# Fitting an antibody to the loops of a cupin barrel

How could an antibody cover exposed aromatic rings while satisfying the charges and backbone groups beside them? That was the problem posed by this site on a cupin superfamily barrel domain protein from Negativicutes. Every structure and binding outcome here was predicted by a computer model, not measured.

The target sequence: MSVFPEIIRHIPQRDYGIEGLTVRVDHTSTGTVYFVSAEKEVHFPEHAHAEQWTIVVSGKCLLTMDGATRTYQQGDTYVIPGNKKHQITLCAGYAEVDYVDDPCDGEA

The starting antibody Fv: VH: EVQLVQSGAEVKKPGSSVKVSCKASGYTSKYYFMHWVRQAPGQGLEWIGEINAVDGEAKYNQKFKDRATLTVDKSTSTAYMELSSLRSEDTAVYYCARDVSYGLFSVITVWGQGTLVTVSS VL: DIQMTQSPSSVSASVGDRVTITCKASQSISGYLAWYQQKPGKSPKLLIYKFLGLASGVPSRFSDSGSGTDFTLTISSLQPEDFATYFCQQDYSSTYTFGGGTKVEIK

A model of the two together, with the target as the first chain:
């Protein structure tokens, strides 16, 4: 069951082939918005990109940055500085919204 | 189109150092890491380390951390790899390579042409 | 460090053959794996990243599969330009490692 309302669920998905992960991507003139939900735990590799702001909509995640791991849960916000390596683990039942300061983020 | 152009081949004596340059040309994002990878003759690829193109912070494969130094000069869009205390087994082609962000993943995508470093007495 | 073991070390094949190359990680890498093609005297070229699919300009005869520790690269119908050495690479850990390579040769 998606925590996102119908107006978000119309946004095209990007299918990574990861079971239980749903990612919707909306490119704007100023940045890229991600709507992410995970039914199961998902571990992402360490990576970096343009500055990102995030709000946690449900569940919790584990963000590792600068050698420290922090838990963020529903209602929390956090910022990932531009070009800062970070690793994120999404716990089962997780959802978030991200804004990345690059209109073309995630395009090959 | 982004291109990475490396400095020319080097012949070095054991115990000396080499510094390989890697200049980015074309349109580039400022958000990337530059990786250095080497390939001994007839052998596979070995990751040396990476450097943050924004703040110059580097991370190294443990095998190389005492001998390798990675730097960047943002004003010239040039990355450098210096390897000291050279031995004959350091004879290899040295590549620079940069990653590209694909959203949730960063992947090494663009490679320089390689720089042959030959270490012989 | 996560060791990447490729097999076979070489394959002798004809144009039109199906070629399968295997890469095994010493621990689970959760599918975070890339495949590169390297022709003699050239630098490596990205073919596939598992969760992004084929790199730009890579023909659809290349595909990958696998999860956890065991991964394969498949060339469904080998073409003359596919004779090269292929490497896997994991980026699950902060220390990147490559497989030893698989040379695909003309029979």
């Amino acid at each position: 069951m998606s925590v996102f309302p119908e107006i978000i669920r119309h946004i095209p998905q990007r299918d990574y082939g990861i079971e239980g992960l749903t990612v919707r991507v909306d490119h704007t003139s100023t940045g890229t918005v991600y709507f992410v939900s995970a039914e199961k735990e998902v571990h992402f590799p360490e990576h970096a990109h343009a500055e990102q702001w995030t709000i946690v909509v449900s569940g919790k995640c584990l963000l590792t940055m600068d050698g420290a791991t922090r838990t963020y849960q529903q209602g929390d916000t956090y910022v990932i500085p531009g070009n800062k390596k970070h690793q994120i683990t999404l716990c089962a039942g997780y959802a978030e919204v991200d804004y990345v300061d690059d209109p073309c983020d995630g395009e090959a | 189109e982004v291109q990475l152009v490396q400095s020319g081949a080097e012949v070095k004596k054991p115990g000396s150092s080499v510094k390989v340059s890697c200049k980015a040309s074309g349109y580039t994002s400022k958000y990337y890491f530059m990786h250095w990878v080497r390939q001994a003759p007839g052998q596979g690829l070995e990751w040396i380390g990476e450097i943050n193109a924004v703040d110059g912070e580097a991370k190294y494969n443990q095998k190389f951390k005492d001998r390798a130094t990675l730097t960047v000069d943002k004003s010239t869009s040039t990355a450098y790899m210096e390897l000291s205390s050279l031995r004959s087994e350091d004879t290899a082609v040295y590549y620079c390579a940069r990653d590209v962000s694909y959203g949730l993943f960063s992947v090494i995508t663009v490679w320089g042409q390689g720089t042959l470093v030959t270490v012989s007495s | 460090d996560i060791q990447m073991t490729q097999s076979p070390s070489s394959v002798s094949a004809s144009v039109g053959d199906r070629v399968t190359i295997t890469c095994k990680a010493s621990q689970s890498i959760s599918g975070y794996l890339a495949w590169y093609q390297q022709k003699p005297g050239k630098s490596p070229k990205l073919l596939i990243y598992k969760f992004l699919g084929l790199a730009s300009g890579v023909p659809s005869r290349f595909s990958d599969s696998g999860s956890g520790t065991d991964f394969t690269l498949t060339i469904s119908s080998l073409q003359p330009e596919d004779f090269a050495t292929y490497f896997c690479q994991q980026d699950y850990s902060s220390t990147y490692t490559f497989g030893g390579g698989t040379k695909v040769e003309i029979k």

Binder residues are labelled HC (heavy chain) or LC (light chain), and unlabelled residues are the target's. Numbering is sequential along each chain. Each round mutated the working design, meaning the best so far.

## Round 1

With HC p.Phe105Thr and HC p.Ser106Gln, the binder was predicted to grip about as well as before. The threonine gave up the ring's packing against Tyr16, Phe44 and Pro45. The glutamine kept a hydrogen bond to the Ala48 backbone and reached His47, perhaps compensating. The starting sequence remained the working design.

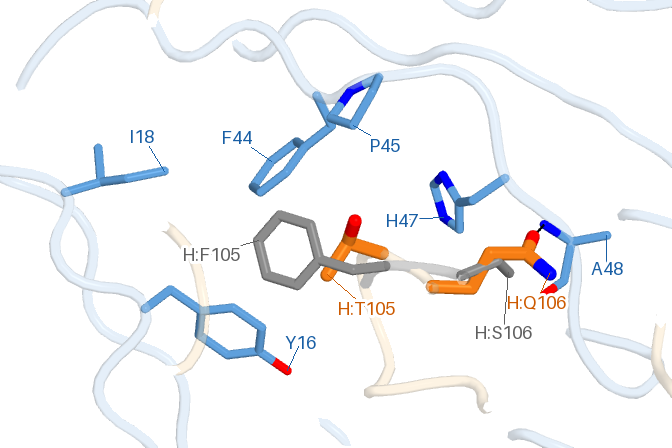
HC p.Phe105Thr and HC p.Ser106Gln near Tyr16, Phe44 and His47, with old side chains gray, new ones orange and target residues blue. In every panel, a dashed line is a polar contact in that particular model; a bond that most other predictions lack is treated as absent in the text.

## Round 2

Computationally, the binder carrying HC p.Tyr31Asn, HC p.Phe33Tyr and HC p.Tyr102Leu bound less favorably than the working design, and was dropped. HC Tyr33 gained a hydrogen bond to the Lys85 backbone, but HC Asn31 lost His49, Ala50 and Gly82, and HC Leu102 lost Ala108. The missing aromatic packing may have outweighed the new bond.

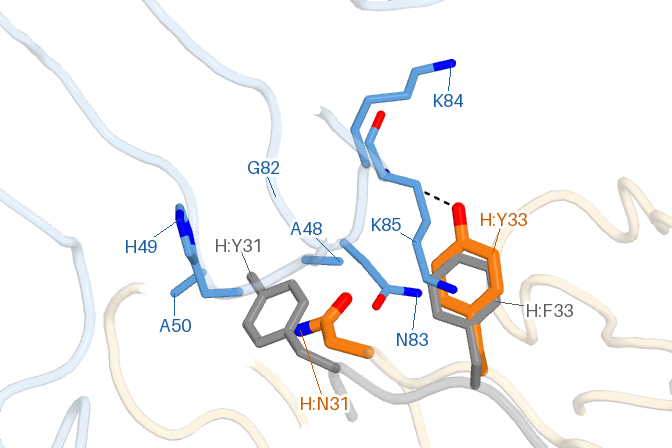
HC p.Phe33Tyr and HC p.Tyr31Asn near Ala50, Asn83 and Lys85.

## Round 3

From what the model said, HC p.Leu104Thr with HC p.Phe105Met likely diminished binding. The threonine traded Tyr16 for packing and a backbone hydrogen bond with His47, while the flexible methionine held Tyr16 and Phe44 but released Pro45. Neither was kept.

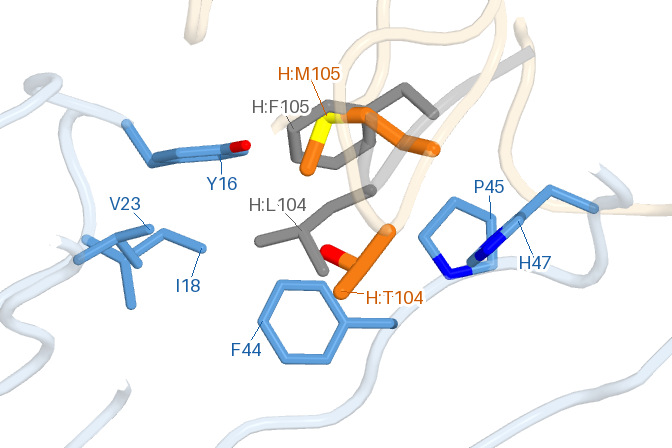
HC p.Leu104Thr and HC p.Phe105Met near Tyr16, Phe44 and Pro45.

## Round 4

With HC p.Leu104Ala and LC p.Tyr49Arg, the predicted grip was about the same, so the working design stood. The alanine also exchanged Tyr16 for His47, and the framework arginine, like its predecessor, only grazed Pro45. New hydrogen bonds from LC Tyr92 and LC Ser94 to Glu46 may have offset the lost packing.

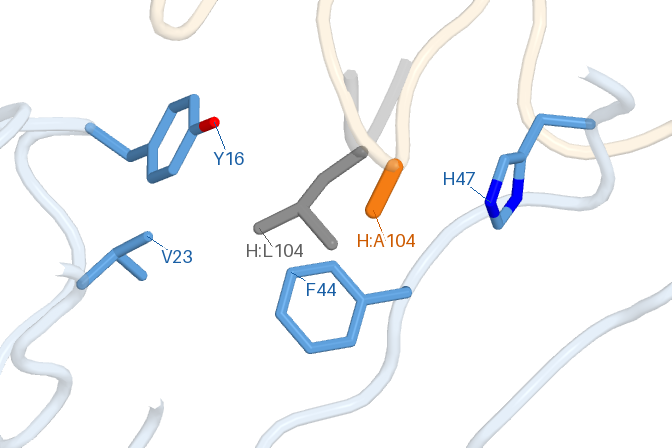
HC p.Leu104Ala near Tyr16, Phe44 and His47.

## Round 5

In the computation, the binder carrying HC p.Val100Ala and LC p.Ser93Asn bound more favorably, and became the working design. Neither old residue had a steady contact, and the new ones merely brushed Gly106 and Glu46, respectively. The benefit may have been indirect: HC Leu104 reached Val36, LC Phe51 met Phe44, and LC Ser94 hydrogen-bonded to Glu46.

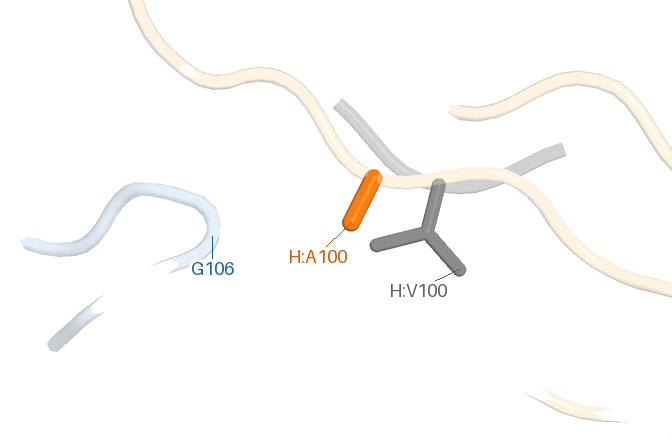
HC p.Val100Ala near Gly106.

## Round 6

According to the model, HC p.Ser29Ile with LC p.Tyr32Phe likely diminished binding greatly. Each removed a hydroxyl and its hydrogen bond, to Asp102 and the His43 backbone respectively, and HC Tyr31 lost much of its packing. Those polar anchors may have positioned the loops. Both mutations were discarded.

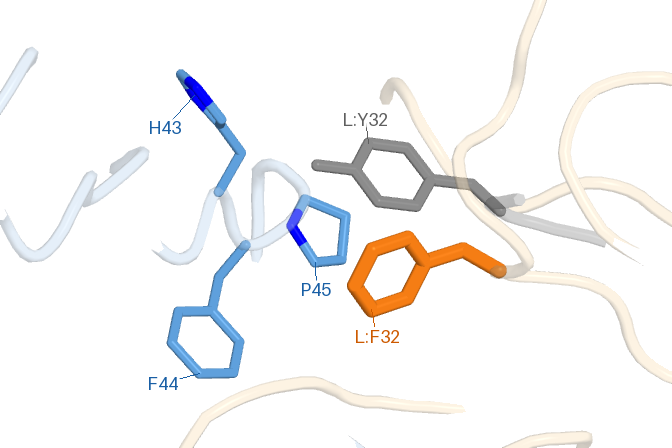
LC p.Tyr32Phe near His43, Phe44 and Pro45.

## Round 7

With HC p.Glu50Gln, HC p.Leu104Thr and HC p.Phe105Tyr, the modelled grip was far worse, and none was retained. Neutral glutamine gave up the salt bridge to Lys85. The threonine exchanged Tyr16 and Val36 for His47, while the tyrosine bonded to the Tyr16 backbone but left Pro45. Lost charge pairing and thinner hydrophobic cover could both have contributed.

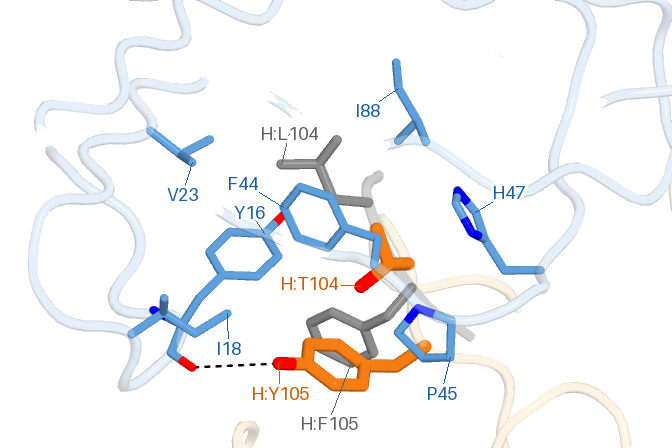
HC p.Leu104Thr and HC p.Phe105Tyr near Tyr16, Phe44 and His47.

## Round 8

Computationally, the binder carrying HC p.Ser106Ile and LC p.Asn93Ser bound far less favorably, and was set aside. The isoleucine leaned on His47 but lacked a hydroxyl for the Ala48 backbone, and the serine lost a faint contact with Glu46. Hydrogen bonds to Arg14, Asp102 and Gly106 also vanished, suggesting a wider disturbance.

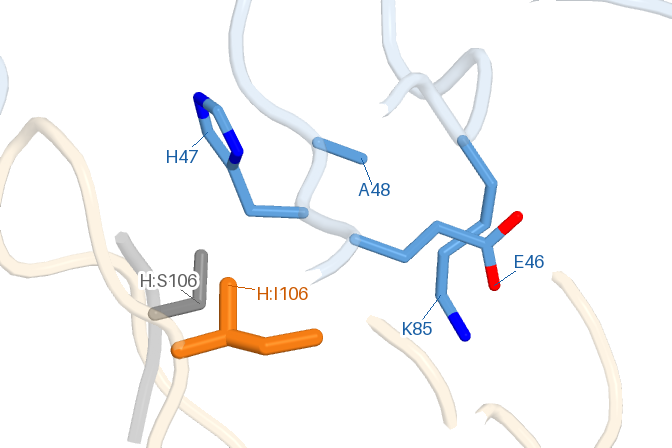
HC p.Ser106Ile near His47 and Ala48.

## Round 9

The model indicated that HC p.Val54Ile with HC p.Ser101Asn likely weakened binding, so neither advanced. Local contacts did not explain this: the isoleucine still rested on Asn83, and the asparagine kept the backbone bond to Gly106 while adding His49. Elsewhere, contacts with Val36, Ala48 and Asp102 were lost as others formed.

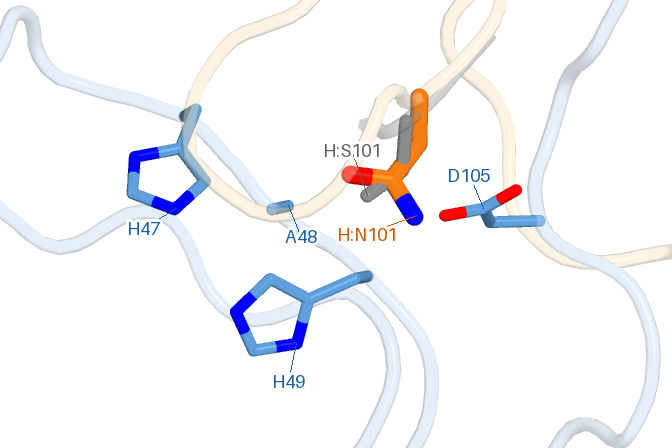
HC p.Ser101Asn near His49 and Asp105.

## Round 10

With HC p.Ser101Leu and HC p.Tyr102Asn, the binder was predicted to grip better, and both were carried forward. The leucine covered His49 and preserved the backbone bond to Gly106. The asparagine stayed against Gly106 but surrendered backbone bonds to Arg14 and Tyr16. The binder also shifted, and HC Tyr31 bonded to Asp101, so repositioning may have helped.

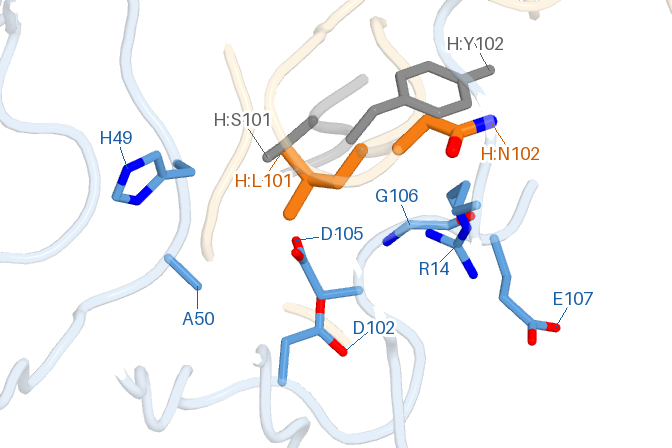
HC p.Tyr102Asn and HC p.Ser101Leu near Arg14, His49 and Gly106.

## Round 11

As computed, the binder carrying HC p.Tyr31Trp and LC p.Tyr32Asp bound far less favorably than the working design, which stood. The tryptophan retained Ala50, Gly82 and Asn83 but lost Asp101, plausibly for want of a hydroxyl. The aspartate still met Pro45, placing a charge beside a nonpolar ring, while LC Tyr92 and LC Asn93 lost that proline.

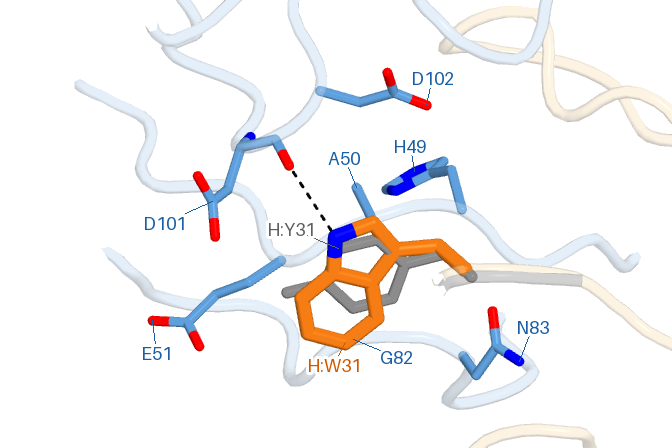
HC p.Tyr31Trp near Ala50, Gly82 and Asp101.

## Round 12

From what the model said, HC p.Asn102Tyr with LC p.Asn93Ser likely diminished binding sharply. The tyrosine touched Gly106 as the asparagine had. The serine, however, lost Pro45 and the bond to the Glu46 backbone, and neighboring LC Ser94 let go of Glu46, suggesting that this loop had loosened. Both asparagines stayed.

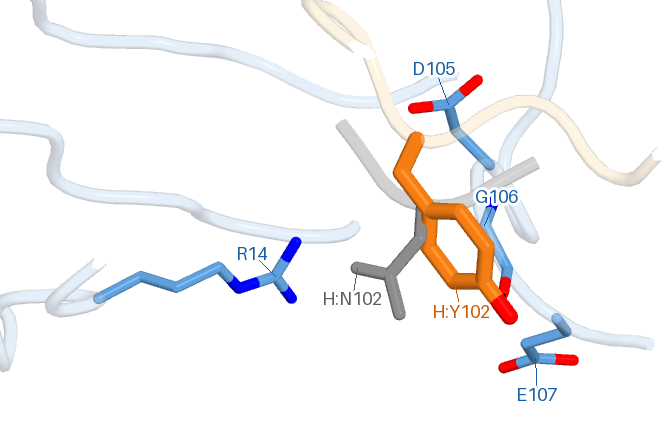
HC p.Asn102Tyr near Arg14 and Gly106.

## Round 13

With HC p.Ala100Lys, HC p.Leu101Gln and HC p.Leu104Phe, the predicted grip improved, and all three joined the working design. The glutamine kept leucine's packing on His49 and added hydrogen bonds to Asn83 and the Ala50 backbone. The phenylalanine held Phe44 and traded Tyr16 for Val36 on a barrel strand. The lysine only skimmed Glu107, where alanine had made no steady contact.

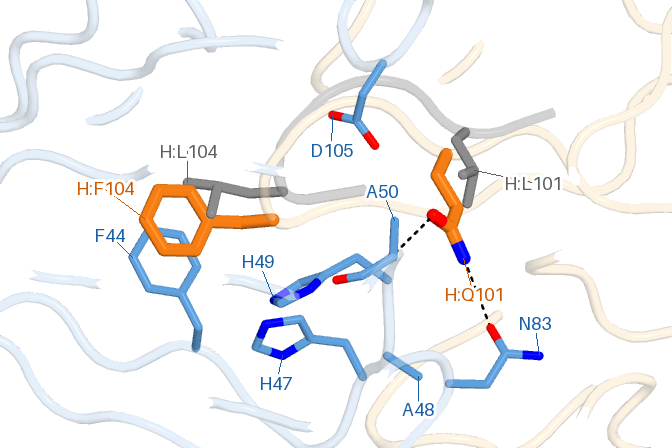
HC p.Leu101Gln and HC p.Leu104Phe near Phe44, His49 and Asn83.

## Round 14

Computationally, the binder carrying HC p.Tyr31Lys, HC p.Phe105Tyr and HC p.Ser106Glu bound far less favorably, and was dropped. The lysine lost Ala50, Gly82 and Asp101, and the new tyrosine lost Phe44. Where serine had grazed Ala48, glutamate bonded to its backbone and formed a salt bridge with Lys85, apparently too little compensation.

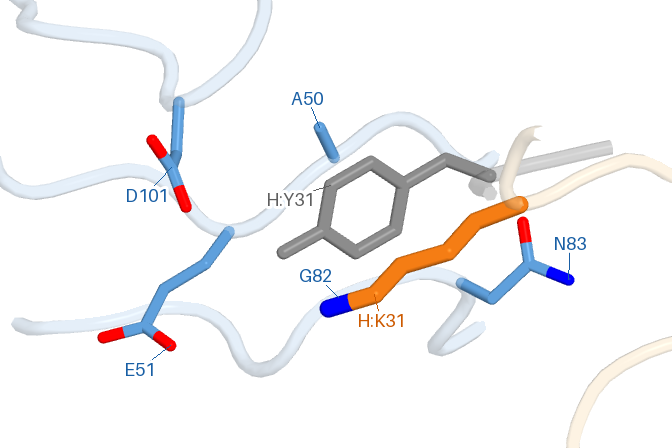
HC p.Tyr31Lys near Ala50, Asn83 and Asp101.

## Round 15

By the model's account, HC p.Ser106Phe, LC p.Tyr32Trp and LC p.Ser94Trp likely diminished binding, and none was kept. The larger rings added packing around His47, Ala48 and His49, but LC Trp94 forfeited serine's hydrogen bonds to Glu46 and Lys85. HC Gln101 also lost its bond to Asn83. Bulk may have displaced better-matched polar contacts.

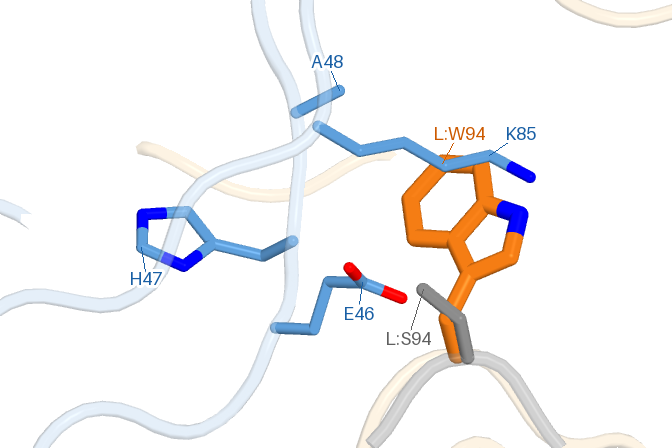
LC p.Ser94Trp near Glu46, His47 and Lys85.

## What the predictions favored

The best design came from round 13 and was predicted to bind far better than the start, with a confidently modelled interface. It carried HC p.Val100Lys, HC p.Ser101Gln, HC p.Tyr102Asn, HC p.Leu104Phe and LC p.Ser93Asn.

Its sequence: VH: EVQLVQSGAEVKKPGSSVKVSCKASGYTSKYYFMHWVRQAPGQGLEWIGEINAVDGEAKYNQKFKDRATLTVDKSTSTAYMELSSLRSEDTAVYYCARDKQNGFFSVITVWGQGTLVTVSS VL: DIQMTQSPSSVSASVGDRVTITCKASQSISGYLAWYQQKPGKSPKLLIYKFLGLASGVPSRFSDSGSGTDFTLTISSLQPEDFATYFCQQDYNSTYTFGGGTKVEIK

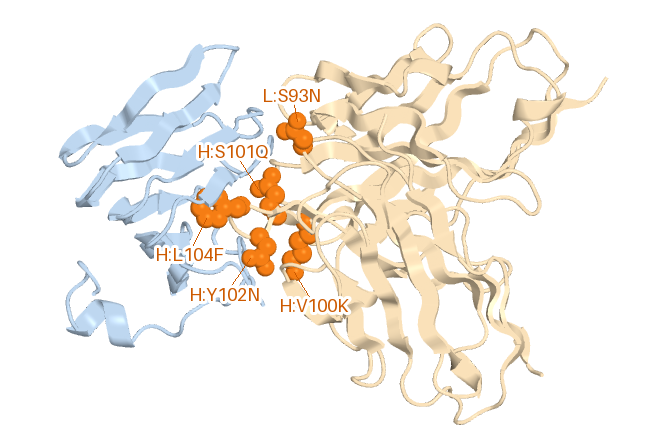
The final complex, with the target pale blue, the binder pale orange and side chains that differ from the start as orange spheres.

Because mutations always came in groups, each position's preference remained an inference. At the hydrophobic patch of Tyr16, Val36 and Phe44, the predictions favored HC Phe104 and HC Phe105, although alanine at the former and threonine at the latter were each tolerated in one combination.

Around that patch, they favored side chains that could both pack and hydrogen-bond: HC Tyr31 at Asp101, HC Asn52 and HC Gln101 at Asn83, HC Asn102 between Arg14 and Gly106, and LC Asn93 and LC Ser94 at Glu46. HC Glu50 supplied a negative charge for Lys85, and LC Tyr32 covered Pro45.

The combinations to avoid were those replacing HC Tyr31 or LC Tyr32, neutralizing HC Glu50, shortening LC Asn93, adding a hydroxyl to HC Phe105, or putting hydrophobic bulk in place of HC Ser106 or LC Ser94. Overall, the predictions favored nonpolar rings on the target's hydrophobic patch, with amides and hydroxyls along its polar loops.